Side-chain changes in an antibody Fv directed at an eL8/eL30/eS12/Gadd45 domain protein

The target was a eukaryotic protein containing a ribosomal protein eL8/eL30/eS12/Gadd45 domain. Its site combined a partly acidic, partly hydrophobic helix with a neighbouring strand, an N-terminal loop and the C-terminus.

Target sequence: MTEEVNPKAYPLAEQALTSKIMTLIQQAVNYKQLRRGANEATKTLNRGLSEFIVMAADAEPIEIILHLPLLCEDKNVPYVFVRSKQALGRACGVSRPIVACSVTIDEGSQLKSQIVSIQQEIERLLV

Starting Fv: VH: QVQLVQSGAEVKKPGASVKVSCKASGYSITKHSLHWVRQAPGQGLEWMGYILPVWGLAKYNEKFKGKATMTSDTSASTAYMELSSLRSDDTAVYYCARRVLRTGAYDYWGQGTTVTVSS VL: DIVMTQSPSTLSASVGDRVTITCKASQSLGTKVAWYQQKPGKAPKLLISDASSLQSGVPSRFSGSGSGTEFTLTISSLQPDDFATYFCQQAKTAQATFGQGTKLEIK

The two are predicted to dock like this:
């Protein structure tokens, strides 16, 4: 049963985009282009190292991660919510829930075309 | 089709306050940050701050902290900026503008609200 | 604070002329620059985003170029409707700063 999503979890990825994001996150772990956790995501944003930010809509309370959308707006970094912190944790390669993560910049990355595709899809959600 | 329509011109005495509205149509205001930019007579453009209506969170240019308060009412598709303790150097045209996240550019602007503060 | 230094402050030109307006940034912006046209009593109008991307509905005689710290707006053949004030904007951060403007006047 899917519970009602927190209206503050905006923008929310629908199922197809969520699957694409989760697949990219799994690959990003293998390419060492993923930082797990809200504190690590904050660091990547402040250092200008983030391609985009993924957050969990079921973070409780959601206010613990809302500084991330503000930082993303400040740094022109795309950001998106997915429904489940448990699913995000699994995509990040850990058994614990993850409320936020950062896909990081790597010049010459084999993932670049997929990252750009997801950035464009997130931007369409925001228009 | 996207439109930002602002409230009408205001004339105020020093020490008063004013609340400028910015009504959005043609898009959901929860999808963009909405920025406020002022232009004093004969001057350039000065960024004042923005609001993220989905969370009701605002960020201010340090110069305007304590002067401006930015709020929104998402059910009315309207953003507000209140200026307090008005002085004659607050005389300006105040614009609201929608920001595109990817480019950082302002693709749509309100028509402007002239606030005149006369002693 | 990212400072945008715009030049010239006033430019006199005739219909049909090619004109160039320059903005220099105090730090690298990549391509995160926008250009605006403003006519007296009107709001700014977006012309160019991302240094060189022409906004829909903007005539093709307008073009933008540059990256890093130096950016230009070019109007290839001035029309009477183009006499206005032009502003550049750093768009790298949400805390936008603008150039002081270039008033394009009829000669």
């Amino acid at each position: 049963m899917t519970e009602e999503v927190n209206p503050k979890a905006y923008p929310l990825a629908e199922q197809a985009l969520t699957s694409k994001i989760m697949t990219l996150i799994q690959q990003a772990v293998n390419y060492k282009q993923l930082r797990r956790g809200a504190n690590e995501a904050t660091k990547t944003l402040n250092r200008g190292l983030s391609e985009f930010i993924v957050m969990a809509a079921d973070a409780e309370p959601i206010e613990i991660i809302l500084h991330l959308p503000l930082l993303c707006e400040d740094k022109n970094v795309p950001y998106v919510f997915v429904r489940s912190k448990q699913a995000l944790g699994r995509a990040c390669g850990v058994s614990r829930p993850i409320v936020a993560c950062s896909v990081t910049i790597d010049e010459g990355s084999q993932l670049k075309s997929q990252i750009v595709s997801i950035q464009q899809e997130i931007e369409r959600l925001l228009v | 089709q996207v439109q930002l329509v602002q409230s009408g011109a205001e004339v105020k005495k020093p020490g008063a306050s004013v609340k400028v509205s910015c009504k959005a149509s043609g898009y959901s205001i929860t999808k963009h940050s909405l920025h406020w930019v002022r232009q004093a007579p004969g001057q350039g453009l000065e960024w004042m701050g923005y609001i993220l209506p989905v969370w009701g969170l605002a960020k201010y240019n340090e110069k305007f902290k304590g002067k401006a308060t930015m709020t929104s009412d998402t059910s009315a598709s309207t953003a507000y900026m209140e200026l307090s303790s008005l002085r004659s150097d607050d005389t300006a045209v105040y614009y609201c503008a929608r920001r595109v996240l990817r480019t950082g550019a302002y693709d749509y602007w309100g028509q402007g609200t002239t606030v005149t503060v006369s002693s | 604070d990212i400072v945008m230094t715009q030049s010239p402050s006033t430019l006199s030109a005739s219909v049909g002329d090619r004109v160039t307006i320059t903005c220099k940034a105090s730090q690298s912006l990549g391509t995160k620059v926008a250009w605006y046209q403003q006519k007296p009593g009107k709001a700014p109008k977006l012309l160019i985003s991302d240094a060189s991307s022409l906004q829909s509905g903007v005539p093709s005689r307008f073009s933008g170029s540059g990256s890093g710290t130096e950016f230009t707006l070019t109007i290839s053949s001035l029309q009477p409707d183009d006499f206005a004030t032009y502003f550049c904007q750093q768009a790298k951060t949400a805390q936008a700063t603008f150039g002081q403007g270039t008033k394009l006047e009829i000669k």

Nothing here rests on a binding measurement, since every structure and outcome was predicted. Residues are numbered sequentially along each chain, without an antibody scheme. Those marked heavy or light belong to the binder, and all others to the target. Each candidate was built from and compared with the reference, the best design up to that point.

(1) Heavy R102S, in CDR-H3, came out about level with the starting design in the prediction. The arginine had formed a salt bridge with E123, whereas serine only rested against it. The charge pair therefore seemed to contribute little, and the reference was unchanged.

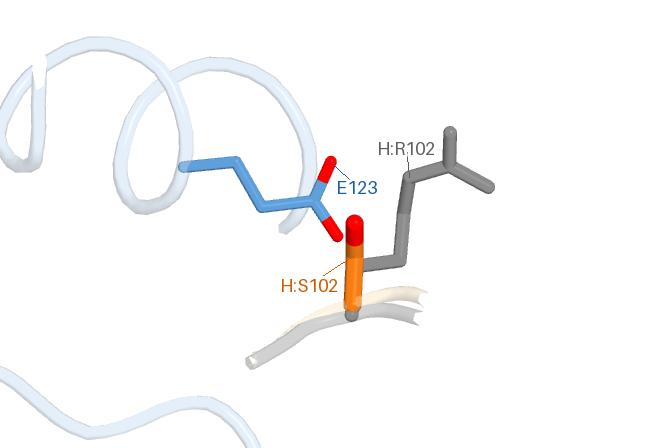
Heavy R102S beside target E123, with the old side chain gray, the new one orange and target residues blue. In every panel, a dashed line is a polar contact in that particular model; the text goes by what most predictions agree on, which may be fewer bonds.

(2) Heavy V54W, in CDR-H2, gave a predicted gain and was carried forward. Valine had contacted only Y10, while tryptophan also reached P7 and K8 and hydrogen-bonded to the P7 backbone. Wider coverage of this loop may have outweighed the loss of contacts from heavy K31 and heavy H32 to L126.

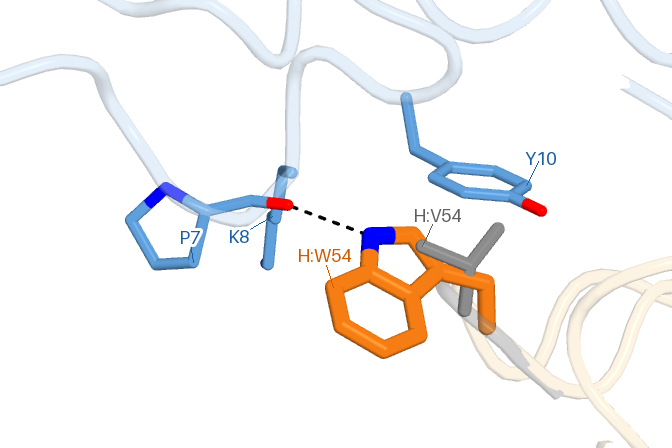
Heavy V54W with target P7, K8 and Y10.

(3) Heavy L101K + light Q95S was far inferior by the score and was discarded. The CDR-H3 leucine had lain against E73, N76 and Y79, but lysine met E73 and L126, and heavy S33 lost its hydrogen bond to E73. Light 95 only grazed D74 in either form, so placing a charge in a partly hydrophobic patch was the likelier cause.

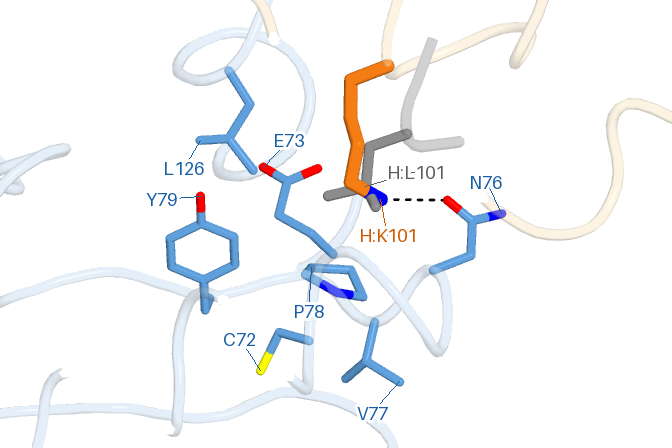
Heavy L101K with target E73, N76, Y79 and L126.

(4) Heavy L57Y + light A94I brought a large predicted loss and was dropped. The CDR-H2 leucine had covered L66 and L70, and the CDR-L3 alanine had sat against D74, sharing a backbone hydrogen bond. Larger side chains may have crowded these positions, but the complex could not be modelled reliably enough to tell.

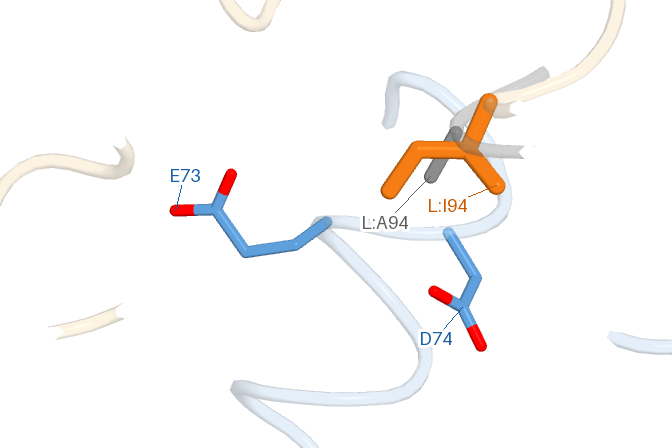
Light A94I with target E73 and D74.

(5) Heavy L52I + heavy R102I was predicted to bind worse, and the reference stood. At heavy 52, isoleucine kept E73 but lost P69 and L70, and nearby heavy W54 left P7. At heavy 102, it exchanged the salt bridge for added contact with P78 and Q119. Poorer CDR-H2 packing was a plausible cause, although neither change was tested alone.

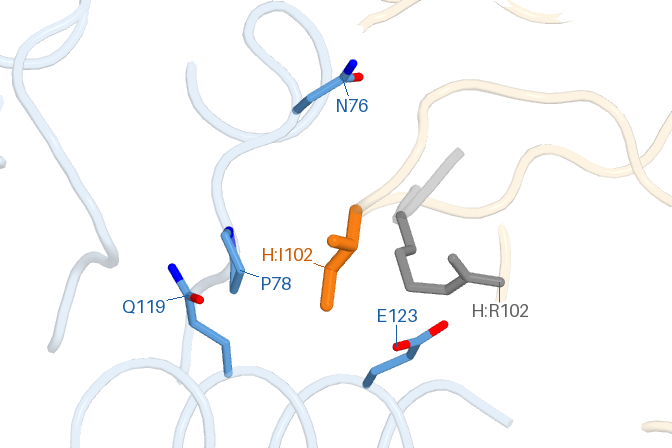
Heavy R102I with target P78, Q119 and E123.

(6) Heavy K31F, in CDR-H1, came out far behind in the prediction and was not kept. Lysine had contacted the terminal V127 and hydrogen-bonded to its backbone. Phenylalanine, whose ring has no such donor, lay against Y10 instead, and heavy L57 lost L70. A flexible, positive side chain may have better suited the acidic chain end.

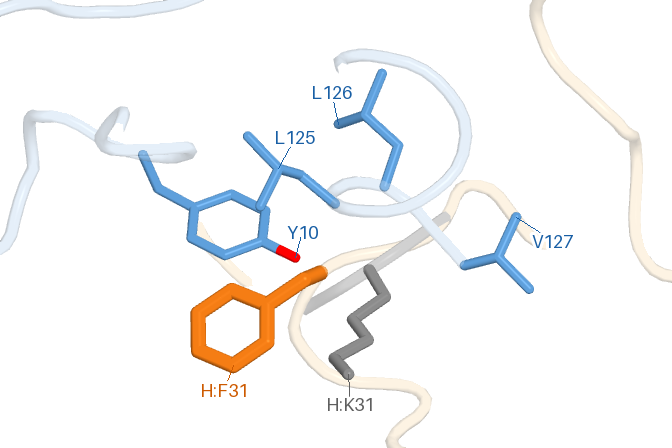
Heavy K31F with target Y10, L126 and V127.

(7) Heavy T30I + heavy R102K was superior by the score and became the reference. In CDR-H1, isoleucine packed against Y10, which threonine had only brushed. Lysine stayed on E123 without the salt bridge. The added hydrophobic contact may have helped, but the two contributions could not be separated.

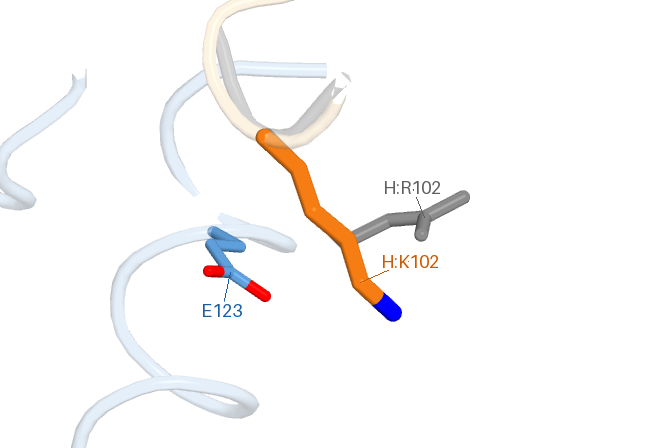
Heavy R102K beside target E123.

(8) Heavy S33R + heavy W55Y was predicted to bind better, and both changes were retained. In CDR-H1, arginine replaced serine's hydrogen bond to E73 with a salt bridge and reached the V127 backbone. Tyrosine preserved tryptophan's contacts with K8, L66 and P69, gave up Y79, and hydrogen-bonded to the backbone of Y10 instead of K8. Either change could have offset the accompanying separation of heavy I30 from Y10 and heavy K31 from V127.

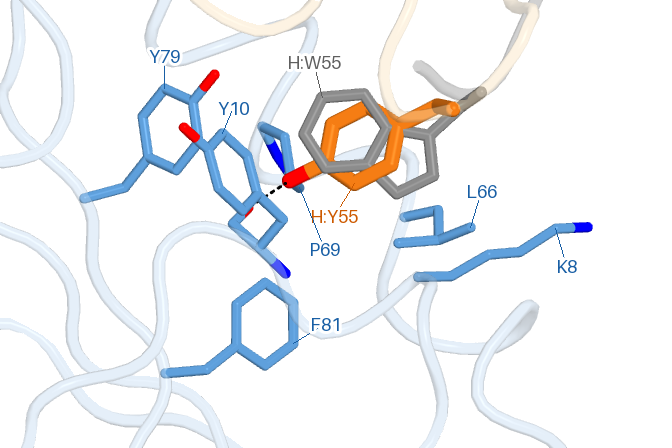
Heavy W55Y with target K8, Y10, L66, P69 and Y79.

(9) Heavy W54V + heavy L101F + light K32S came out ahead in the prediction and became the reference. Leucine had by then contacted only E73 and N76. Phenylalanine added V77, P78, Y79, E123 and L126, along with a backbone hydrogen bond to V127. The restored valine kept Y10 but lost L126, and light 32 gave up a marginal contact with N76. The ring appeared to fill the space between strand and C-terminal helix, though its effect was not isolated.

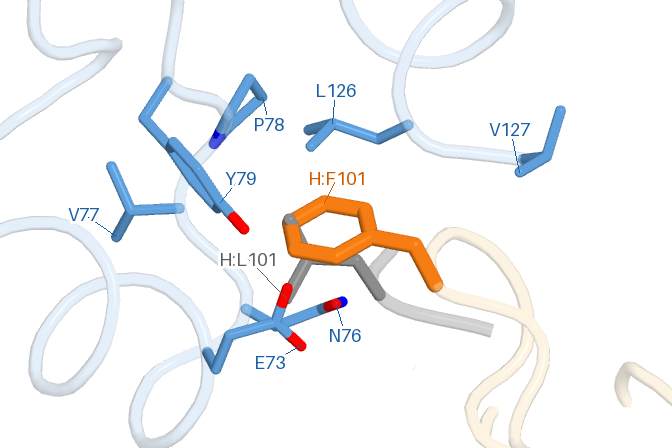
Heavy L101F with target E73, N76, P78, Y79 and L126.

(10) Heavy K31Y + heavy L52N + light A94N was predicted to bind far worse and was set aside. Tyrosine contacted Y10, as lysine had. At heavy 52, asparagine hydrogen-bonded to E73 but abandoned L70, which heavy Y50 also lost. Light N94 lacked alanine's backbone bond to D74. Together, these changes probably loosened the hold on the helix.

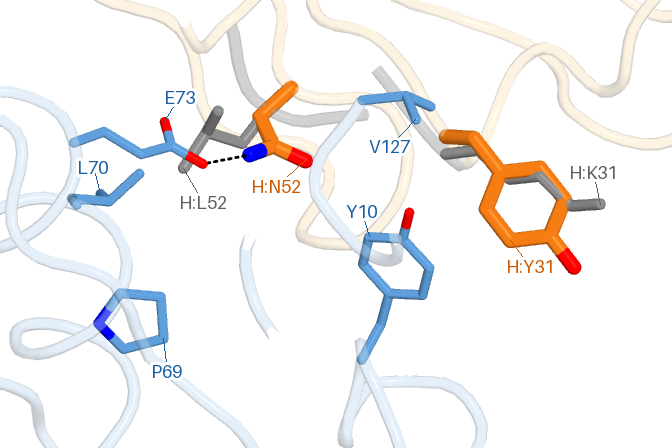
Heavy L52N + heavy K31Y with target Y10, L70 and E73.

(11) Heavy R33T produced a large predicted loss, so arginine stayed. Threonine still touched E73 but made neither the salt bridge nor arginine's hydrogen bond, by then to the L126 backbone. Heavy F101 also lost Y79. This single change suggested that E73 needed a polar partner here, beyond simple contact.

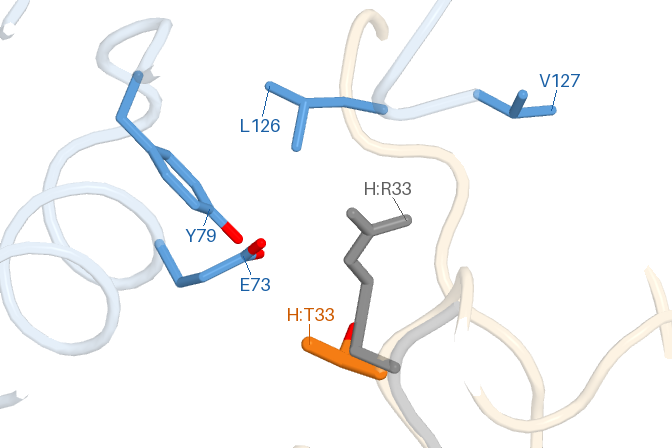
Heavy R33T with target E73, Y79 and L126.

(12) Heavy Y50L + heavy F101V fell far behind in the prediction and was rejected. The CDR-H2 tyrosine had packed against L70 and E73 and hydrogen-bonded to D74 and the L70 backbone, whereas leucine scarcely reached L70. Valine retained only L126 from phenylalanine's broad footprint. Both replacements seemed too small for the surfaces the rings had covered.

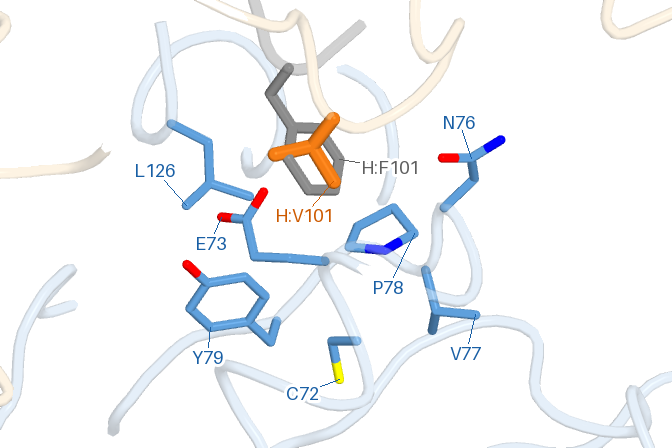
Heavy F101V with target E73, P78, Y79 and L126.

(13) Heavy H32W + heavy Y50N + heavy V54A was inferior by the score and was not adopted. Tryptophan kept histidine's contact with V127, and alanine kept valine's with Y10. Asparagine made no persistent contact, so the loss of tyrosine's interactions with L70, E73 and D74 was the most evident possible cause.

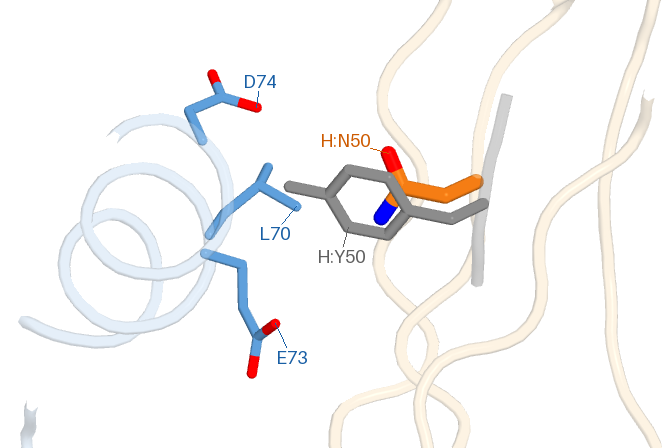
Heavy Y50N with target L70, E73 and D74.

(14) Heavy V100G, in CDR-H3, left predicted binding essentially unchanged, and valine was retained. Both residues merely skimmed V127, consistent with a peripheral position. Heavy K102 gained a salt bridge to E123 without evident benefit, echoing candidate 1.

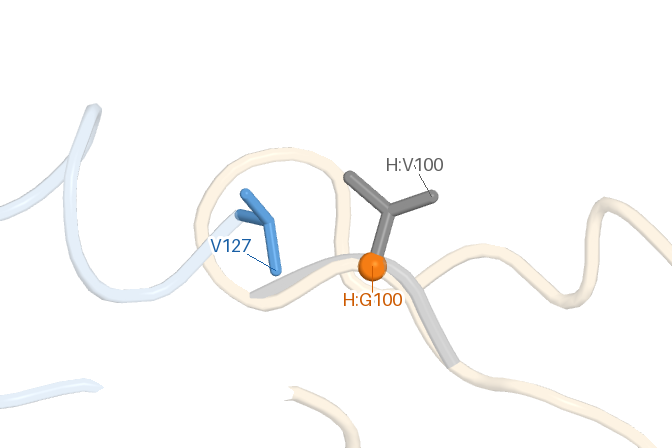
Heavy V100G beside target V127.

(15) Heavy R33S + heavy G56D + heavy F101L gave a predicted loss, leaving the reference in place. Serine offered E73 a hydrogen bond instead of the salt bridge, and leucine covered only E73, N76 and Y79. Heavy 56 had no lasting target contact as either residue, which pointed to the two reversions as the likelier cause.

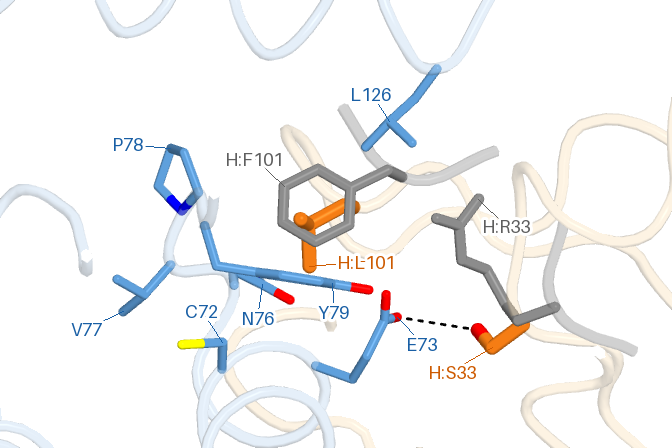
Heavy F101L + heavy R33S with target E73, N76, Y79 and L126.

(16) Heavy R33S + heavy F101L + heavy K102R was predicted to bind worse and was not carried forward. The E73 salt bridge and phenylalanine's wider packing were again lost. Arginine restored the E123 salt bridge, and heavy K31 and heavy H32 regained hydrogen bonds to the C-terminal backbone, but these apparently did not compensate.

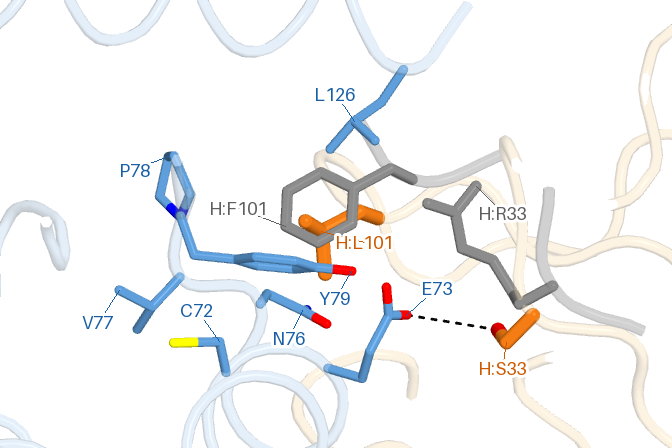
Heavy F101L + heavy R33S with target E73, V77, P78 and Y79.

The best design was candidate 9, which was far superior to the start by the score and had a confidently predicted interface. It carried heavy T30I + heavy S33R + heavy W55Y + heavy L101F + heavy R102K + light K32S.

Final Fv: VH: QVQLVQSGAEVKKPGASVKVSCKASGYSIIKHRLHWVRQAPGQGLEWMGYILPVYGLAKYNEKFKGKATMTSDTSASTAYMELSSLRSDDTAVYYCARRVFKTGAYDYWGQGTTVTVSS VL: DIVMTQSPSTLSASVGDRVTITCKASQSLGTSVAWYQQKPGKAPKLLISDASSLQSGVPSRFSGSGSGTEFTLTISSLQPDDFATYFCQQAKTAQATFGQGTKLEIK

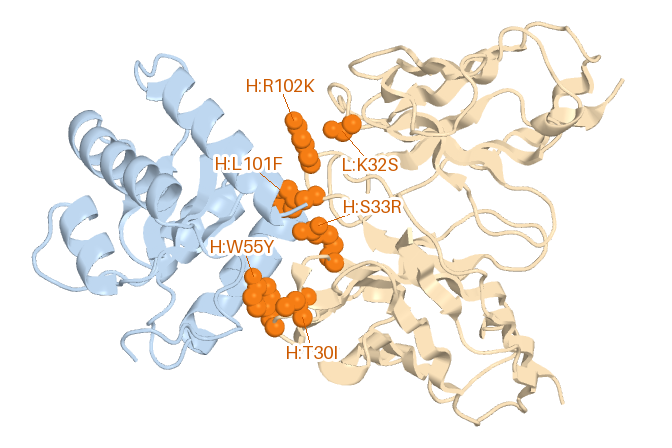
The final complex, with the target pale blue, the binder pale orange and side chains that differ from the start as orange spheres.

Overall, the predictions favored arginine at heavy 33 to pair with E73, phenylalanine at heavy 101 to span the patch from N76 to Y79 and L126, and tyrosine at heavy 50 to engage L70 and D74. Around this core they favored leucines at heavy 52 and heavy 57 on the helix, an aromatic hydrogen-bond donor at heavy 55, lysine at heavy 31, and a small alanine at light 94 against D74. Many of these preferences were inferred from combined changes. The heavy 100 side chain and the E123 salt bridge appeared dispensable. The predictions weighed against an aromatic residue at heavy 31 and threonine at heavy 33 and, within combinations, against smaller side chains at heavy 50, smaller or charged ones at heavy 101, and larger ones at light 94.